Client: The target is the SET domain of human PRDM6, a putative histone-lysine N-methyltransferase.

Target sequence: REVCLCTSTVPGLAYGICAAQRIQQGTWIGPFQGVLLPPEKVQAGAVRNTQHLWEIYDQDGTLQHFIDGGEPSKSSWMRYIRCARHCGEQNLTVVQYRSNIFYRACIDIPRGTELLVWYN

Starting nanobody: EVQLVESGGGLVQPGRSLTLSCAASGFTVRNDRMGWYRQAPGKQRELVALILSSVTFYADSVKGRFTISRDNAKNSIYLQMNSLRPEDTALYYCAKWYRGRASVGERFVQYWGQGTQVTVSS

Structure prediction before any mutation:
């Protein structure tokens, strides 16, 4: 309802996820759903597609585990939100909270604007 | 101010070994994904190895020959390069990625070093 498919602004991609209505700066989207994988499984090569693989850190900044959104049936619509091509193009930033990945609007996002996420 | 300073490059004969060092300042290497890229003349820059906590990844072309490691006391990472070949000749860059997604794309590299040259030649 709050998002819809649209023509992607990312070259080579046909569709992305756009705001169906204005999204206010500071709005949180999430959590990103996926499969919890311990580091040893990732080291052993259990993940074939790392495109949607997230690093989850504990309070001390040590890698705790990964969240793998690579299987569409075990993930959510957030996996289709495109990554910005570079820093500064984004309207969403990644936030880790209580071992979950959220996206947060870093600017007001007008209706019809493609959602693009970047890090930090 | 974040800086990454590589050292240890040089001219070596095929079959020999080199150890590259990357000294970091302005952040602690213990908690960040870091690694090494290389760029041969006229080629695209390519990932060689990376380290994140206890997890490591290597390009197929260097598996079994190169080892990435971290020394938290020296706030540094290293690349041990054994059994060097002429095709390993390149400018080697230390890299630190943005935290979060486990992507190896160089557009996700937050900081680069200036590079250290490795030349493998008879």
């Amino acid at each position: 309802r709050e998002v819809c498919l649209c023509t992607s602004t990312v070259p080579g991609l046909a569709y992305g996820i756009c705001a169906a209505q204005r999204i206010q700066q500071g709005t949180w989207i999430g959590p990103f759903q996926g499969v919890l994988l311990p580091p040893e499984k990732v080291q052993a090569g259990a993940v074939r597609n790392t495109q949607h693989l997230w690093e989850i850190y504990d309070q001390d900044g040590t890698l705790q585990h990964f969240i793998d959104g690579g299987e569409p049936s075990k993930s959510s619509w957030m996996r289709y939100i495109r990554c910005a091509r570079h820093c500064g193009e984004q309207n969403l930033t990644v936030v880790q909270y209580r071992s979950n990945i959220f996206y947060r609007a870093c600017i007001d996002i007008p209706r019809g604007t493609e959602l693009l996420v970047w890090y930090n | 101010e974040v800086q990454l300073v590589e050292s240890g490059g040089g001219l070596v004969q095929p079959g020999r070994s080199l150890t590259l060092s990357c000294a970091a300042s302005g952040f602690t290497v213990r908690n960040d994904r870091m690694g090494w890229y290389r760029q041969a003349p006229g080629k695209q820059r390519e990932l060689v190895a990376l380290i994140l906590s206890s997890v490591t990844f290597y390009a197929d072309s260097v598996k079994g020959r190169f080892t990435i490691s971290r020394d938290n006391a020296k706030n540094s990472i290293y690349l041990q390069m054994n059994s060097l070949r002429p095709e390993d000749t390149a400018l080697y860059y230390c890299a630190k990625w943005y935290r979060g997604r486990a992507s190896v794309g160089e557009r996700f590299v937050q900081y680069w070093g200036q590079g250290t040259q490795v030349t493998v030649s008879s």

Consultant: Every structure and binding change discussed here is a computational prediction, not a measurement.

Client: Numbering each chain sequentially, what do the binder swaps V55→L and R101→P do?

Consultant: V55 in CDR2 touches target P39 and F66. R101 in CDR3 lies against target W54 and Y119, hydrogen-bonding to Y119 and the Q51 backbone. The pair is predicted to weaken binding. Leucine adds contacts, while proline keeps the aromatic neighbors but loses both hydrogen bonds, a likely cost.

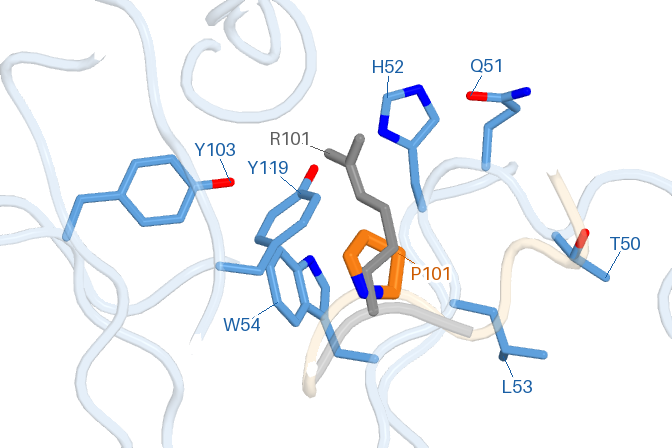
R101→P near target Q51, W54 and Y119, with the old side chain gray, the new one orange and target residues blue. These views use one predicted model apiece and draw its polar contacts as dashes; the text goes by what most predictions agree on, which may be fewer bonds.

Client: What about G105→E in CDR3?

Consultant: G105 has no steady target contact. This swap is predicted to strengthen binding, and the variant becomes the working design. Glutamate finds no steady partner either, so contacts don't explain the gain.

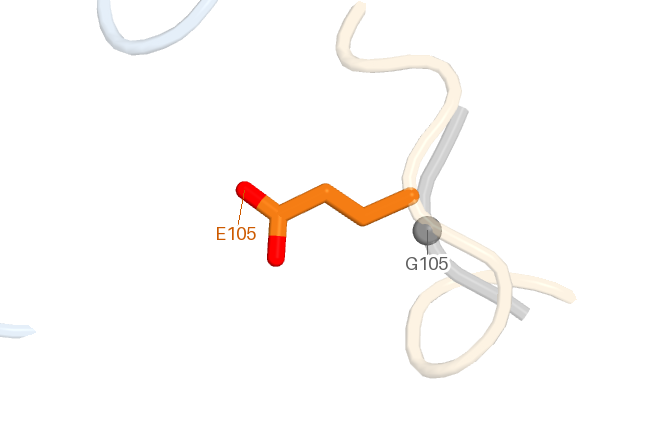
G105→E, with no target residue close enough to draw.

Client: And N31→Q with F108→K?

Consultant: N31 in CDR1 touches target G61; F108 in CDR3 rests against target C83, W118 and Y119. These swaps are predicted to weaken binding. Glutamine reaches target T62 and L63, while lysine hydrogen-bonds to Y119 but loses C83. That largely nonpolar patch may prefer a ring, though neither swap is isolated.

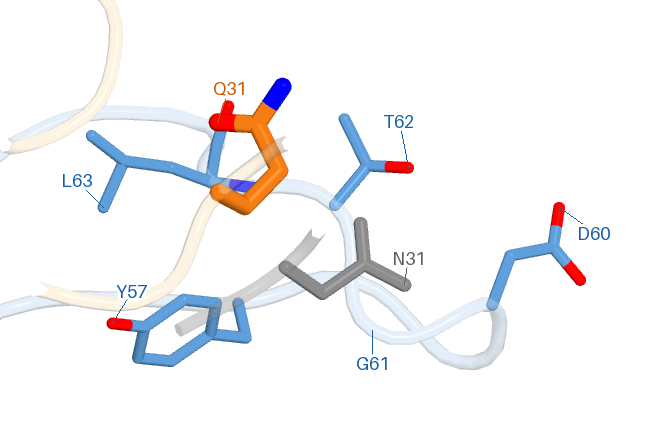
N31→Q beside target G61, T62 and L63.

Client: How do R99→Q, A102→M and S103→L fare in CDR3?

Consultant: R99 leans on target Y57, A102 meets target L53, E55 and F66, and S103 grazes target T50. Together they are predicted to strengthen binding, so all three swaps enter the working design. Q99 hydrogen-bonds to Y57 and pairs backbones with target N120. M102 keeps a backbone bond to L53 and adds T50, while L103 reaches target Y119. Added hydrogen bonds and nonpolar contact probably contribute.

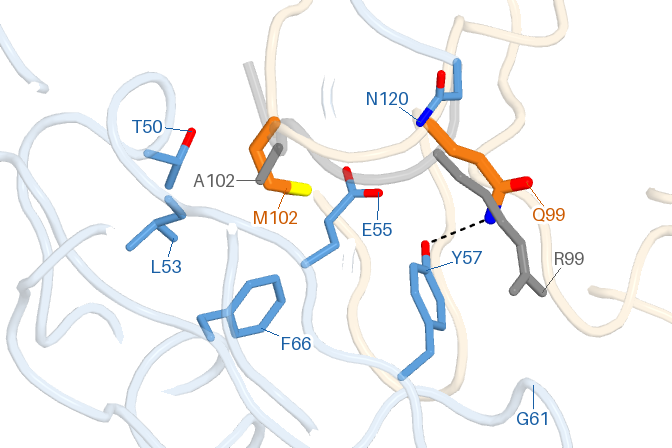
A102→M and R99→Q among target L53, E55, Y57, F66 and N120.

Client: What happens with R33→K and L52→A?

Consultant: R33 in CDR1 forms a salt bridge with target E55, and L52 in CDR2 nestles among target E55, Y57, L63 and F66. This variant is predicted to weaken binding greatly. Lysine preserves the bridge, but alanine only brushes L63, which suggests that lost hydrophobic filling is the main cost.

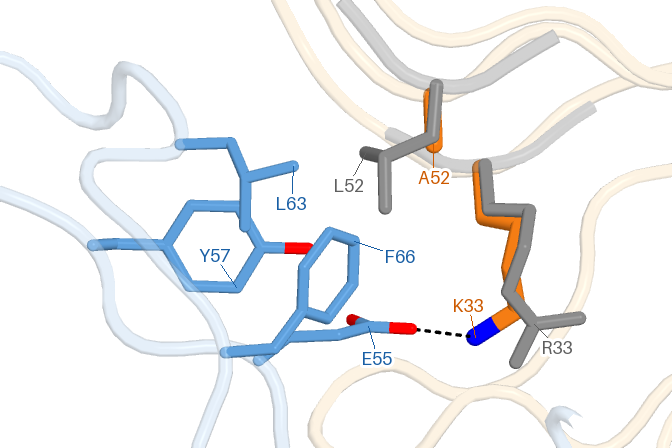
L52→A and R33→K with target E55, Y57, L63 and F66.

Client: And T56→Q with R107→V?

Consultant: The T56 backbone in CDR2 hydrogen-bonds to target Q43, and R107 in CDR3 to the backbones of target A84 and R85. The combination is predicted to weaken binding. Q56 retains its backbone bond. Valine settles against target H86 and W118, but its side chain cannot donate arginine's hydrogen bonds, plausibly explaining the loss.

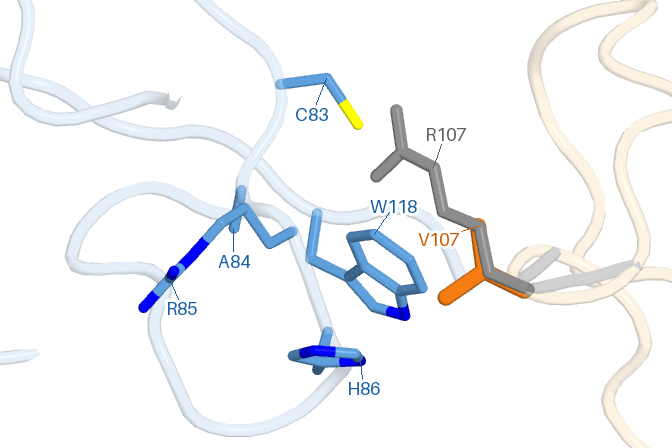
R107→V near target A84, R85, H86 and W118.

Client: What about Q99→R and L103→S?

Consultant: Q99 bonds to target Y57 and N120, and L103 touches target Y119. Restoring the starting residues is predicted to weaken binding. Arginine bonds instead to the target G61 backbone, and serine to target Q51. These seem poor replacements, and M102 alone apparently cannot supply the whole earlier gain.

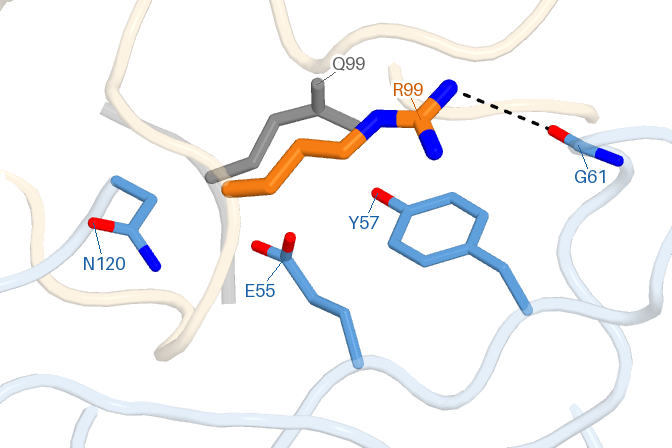
Q99→R with target Y57, G61 and N120.

Client: In CDR1, how about R30→S and N31→G?

Consultant: R30 hydrogen-bonds to target T62 and the D60 backbone, while N31 touches target G61. The pair is predicted to leave binding about unchanged, and is not carried forward. Serine makes little contact, but the glycine backbone bonds to target Y57, and binder S53 to target L63, perhaps compensating.

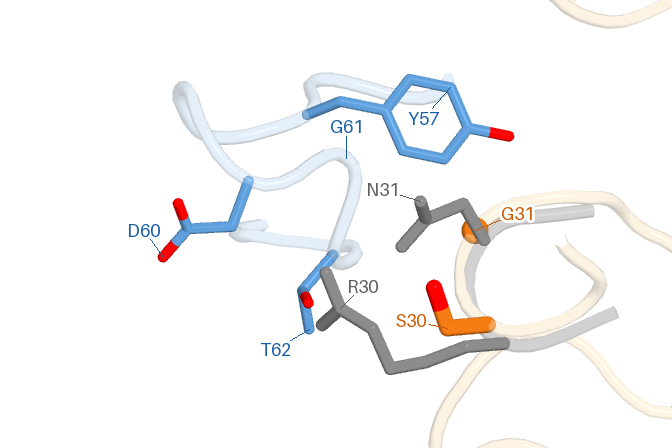
N31→G and R30→S near target Y57, D60, G61 and T62.

Client: What do Q99→R, R101→T and F108→Y do together?

Consultant: On the target, Q99 engages Y57 and N120; R101 engages Q51, W54 and Y119; and F108 meets C83, W118 and Y119. The variant is predicted to weaken binding sharply. No reliable bound arrangement emerges, so there are no new contacts to interpret and no single swap to blame.

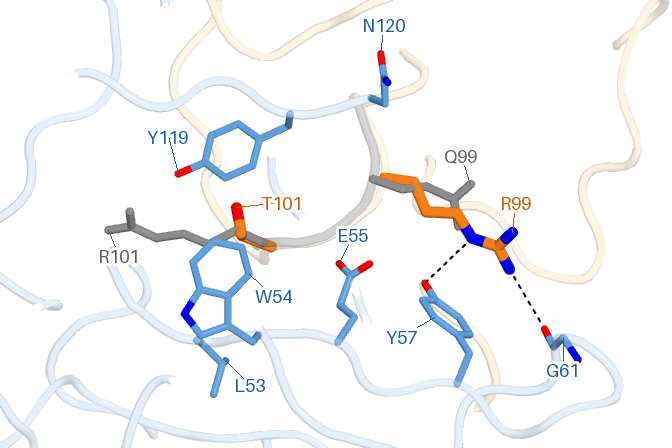
R101→T and Q99→R with target W54, Y57, Y119 and N120.

Client: And L103→N by itself?

Consultant: L103 rests against target Y119. This swap is predicted to weaken binding. Asparagine leaves that ring and merely skims target Q51. Since the two side chains are similar in size, leucine's nonpolar character is probably what counts.

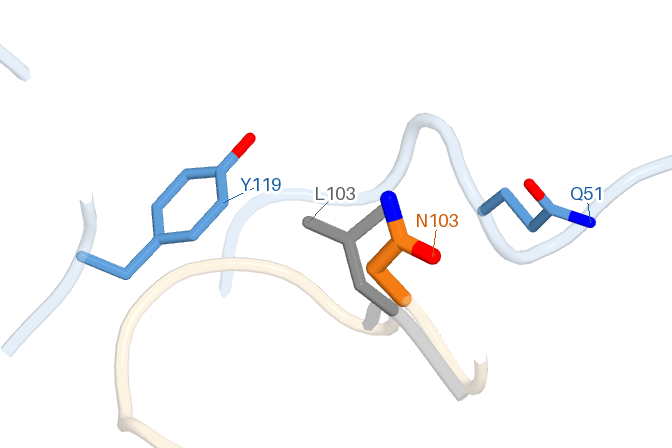
L103→N beside target Q51 and Y119.

Client: How does Y98→H fare?

Consultant: Y98 in CDR3 spans target C87, W118, Y119 and N120. Histidine is predicted to weaken binding. It hydrogen-bonds to the Y119 and N120 backbones but gives up C87 and W118. The larger ring's coverage appears to be worth more than those extra polar bonds.

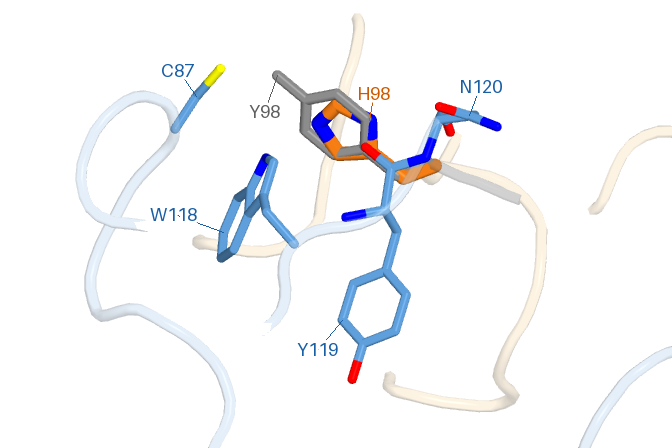
Y98→H against target C87, W118, Y119 and N120.

Client: What about N31→F, R33→Y and V104→S?

Consultant: N31 touches target G61, R33 pairs with target E55, and V104 in CDR3 grazes target Q51. The trio is predicted to weaken binding. F31 and S104 have no steady partners, and Y33 hardly reaches E55. Losing the salt bridge is a plausible cause, as neutral tyrosine cannot complement glutamate's charge.

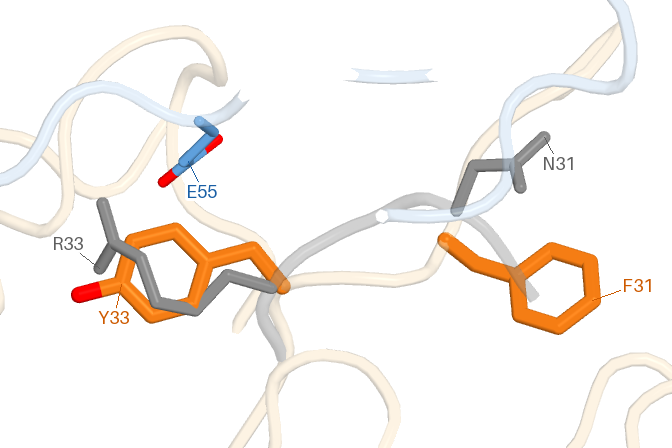
N31→F and R33→Y near target E55, with the old binder laid onto the new pose.

Client: And S53→A, Q99→R and L103→A?

Consultant: S53 in CDR2 touches target L63, Q99 bonds to target Y57 and N120, and L103 meets target Y119. This variant is predicted to weaken binding. A53 keeps its contact, and R99 keeps the N120 backbone bond while adding one to target G61. The missing Y57 hydrogen bond and A103's failure to reach Y119 are likelier costs.

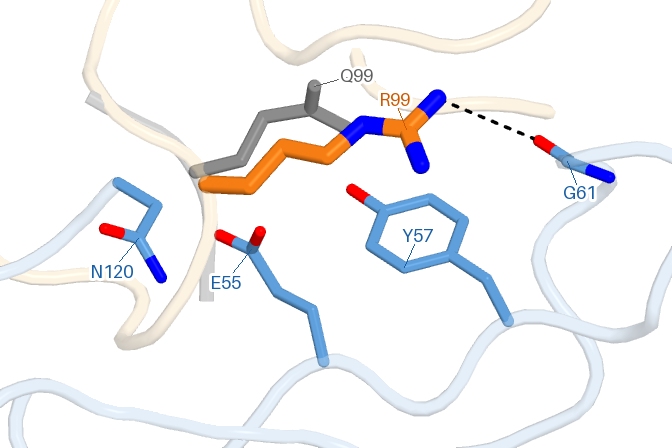
Q99→R among target E55, Y57, G61 and N120.

Client: What comes of D32→K with F57→L?

Consultant: D32 in CDR1 has no steady partner, and binder F57 in CDR2 lies against target V42 and T50. The pair is predicted to strengthen binding, and both swaps join the working design. Lysine makes no steady contact and leucine only brushes V42 and T50, so their own contacts don't explain it. Elsewhere, binder T56 and M102 gain hydrogen bonds to target Q43 and E55 respectively, suggesting an indirect effect.

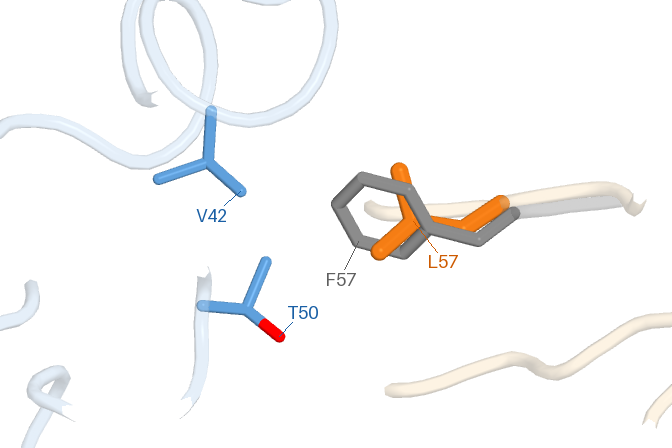
F57→L beside target V42 and T50.

Client: How do Q99→R and L103→S behave in this working design?

Consultant: Q99 still bonds to target Y57 and N120, while L103 now touches target Q51 and Y119. Again the pair is predicted to weaken binding. Arginine leans on Y57 without either bond, and serine just grazes Q51, supporting the earlier reading of these positions.

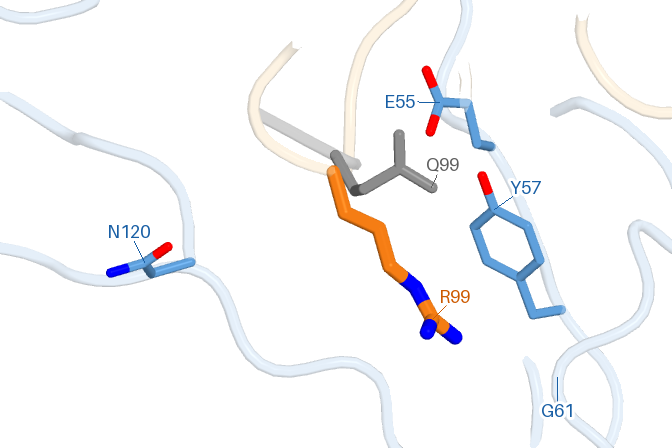
Q99→R near target Y57, G61 and N120.

Client: And L52→V with R101→T?

Consultant: L52 sits among target E55, Y57, L63 and F66; R101 engages target Q51, W54 and Y119. These swaps are predicted to weaken binding substantially. Valine retains only E55. Threonine bonds to the target T50 and Q51 backbones but loses W54 and the hydrogen bond to Y119. Both side chains seem too short, though their effects cannot be separated.

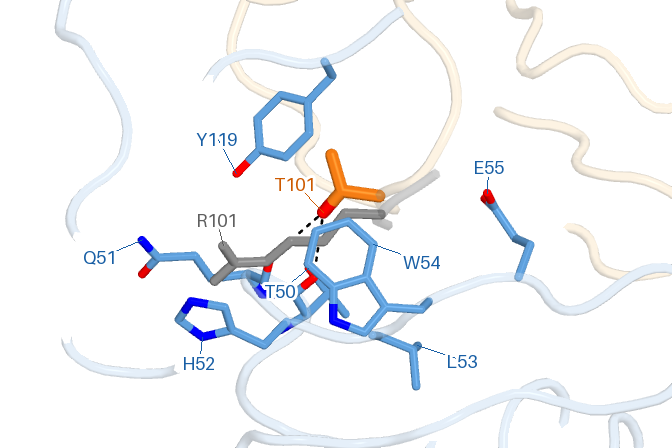
R101→T with target T50, Q51, W54 and Y119.

Client: What about V55→L, Y98→P and M102→G?

Consultant: On the target, V55 touches P39 and F66; Y98 covers C87 and W118 through N120; and M102 meets T50, L53, E55 and F66. The variant is predicted to weaken binding severely, and its placement is too uncertain to read contacts. Proline restricts a backbone and glycine loosens it, so CDR3 may lose its shape along with two large side chains.

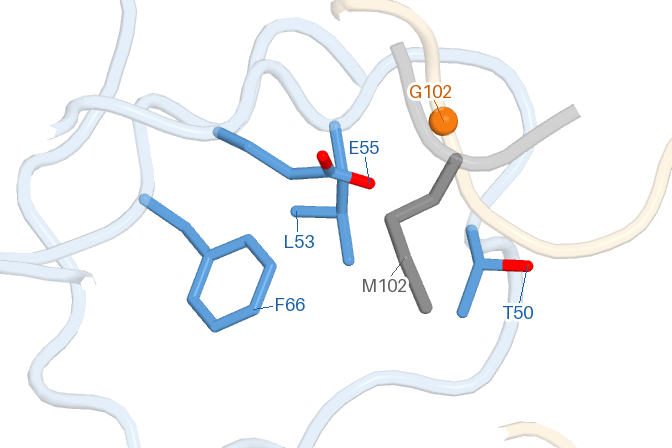
M102→G with target T50, L53, E55 and F66.

Client: Which design comes out best overall?

Consultant: The one carrying D32→K, F57→L, R99→Q, A102→M, S103→L and G105→E. Together these swaps are predicted to strengthen binding greatly over the start, with a confidently modelled interface.

Final sequence: EVQLVESGGGLVQPGRSLTLSCAASGFTVRNKRMGWYRQAPGKQRELVALILSSVTLYADSVKGRFTISRDNAKNSIYLQMNSLRPEDTALYYCAKWYQGRMLVEERFVQYWGQGTQVTVSS

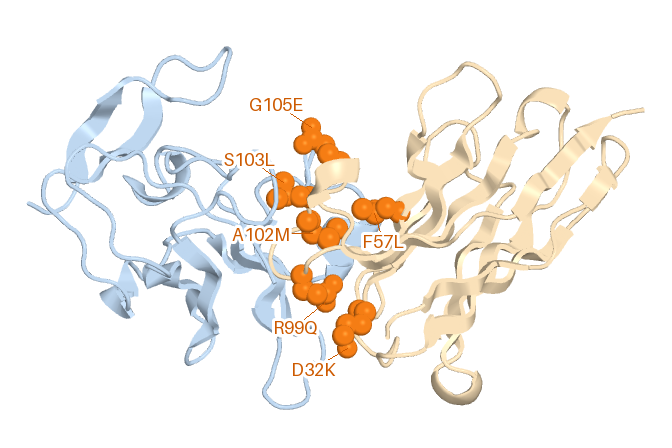
The final complex, with the target pale blue, the binder pale orange and side chains that differ from the start as orange spheres.

Client: So what does this target want from a binder?

Consultant: The predictions favor a CDR3 that covers target W118 and Y119 with aromatic and nonpolar side chains. Single swaps support tyrosine at binder position 98 and leucine at 103. Evidence from combined swaps is less direct, but points to phenylalanine at 108, glutamine at 99 to bond with target Y57, and arginines at 101 and 107 to reach target backbone groups. Binder G100 and M102 hold the loop against target E55 and L53 through backbone bonds.

Outside CDR3, the predictions favor a full-sized leucine at binder position 52 and a positive charge at 33, facing target E55. Binder positions 30 and 31 appear more tolerant. K32, L57 and E105 belong to the favored design, though their own contacts don't say why. The swaps to avoid are those that shorten 52 or 101, remove the charge at 33, make 103 small or polar, or put proline or glycine in place of CDR3's large contacting side chains. A new hydrogen bond here often fails to make up for lost nonpolar contact.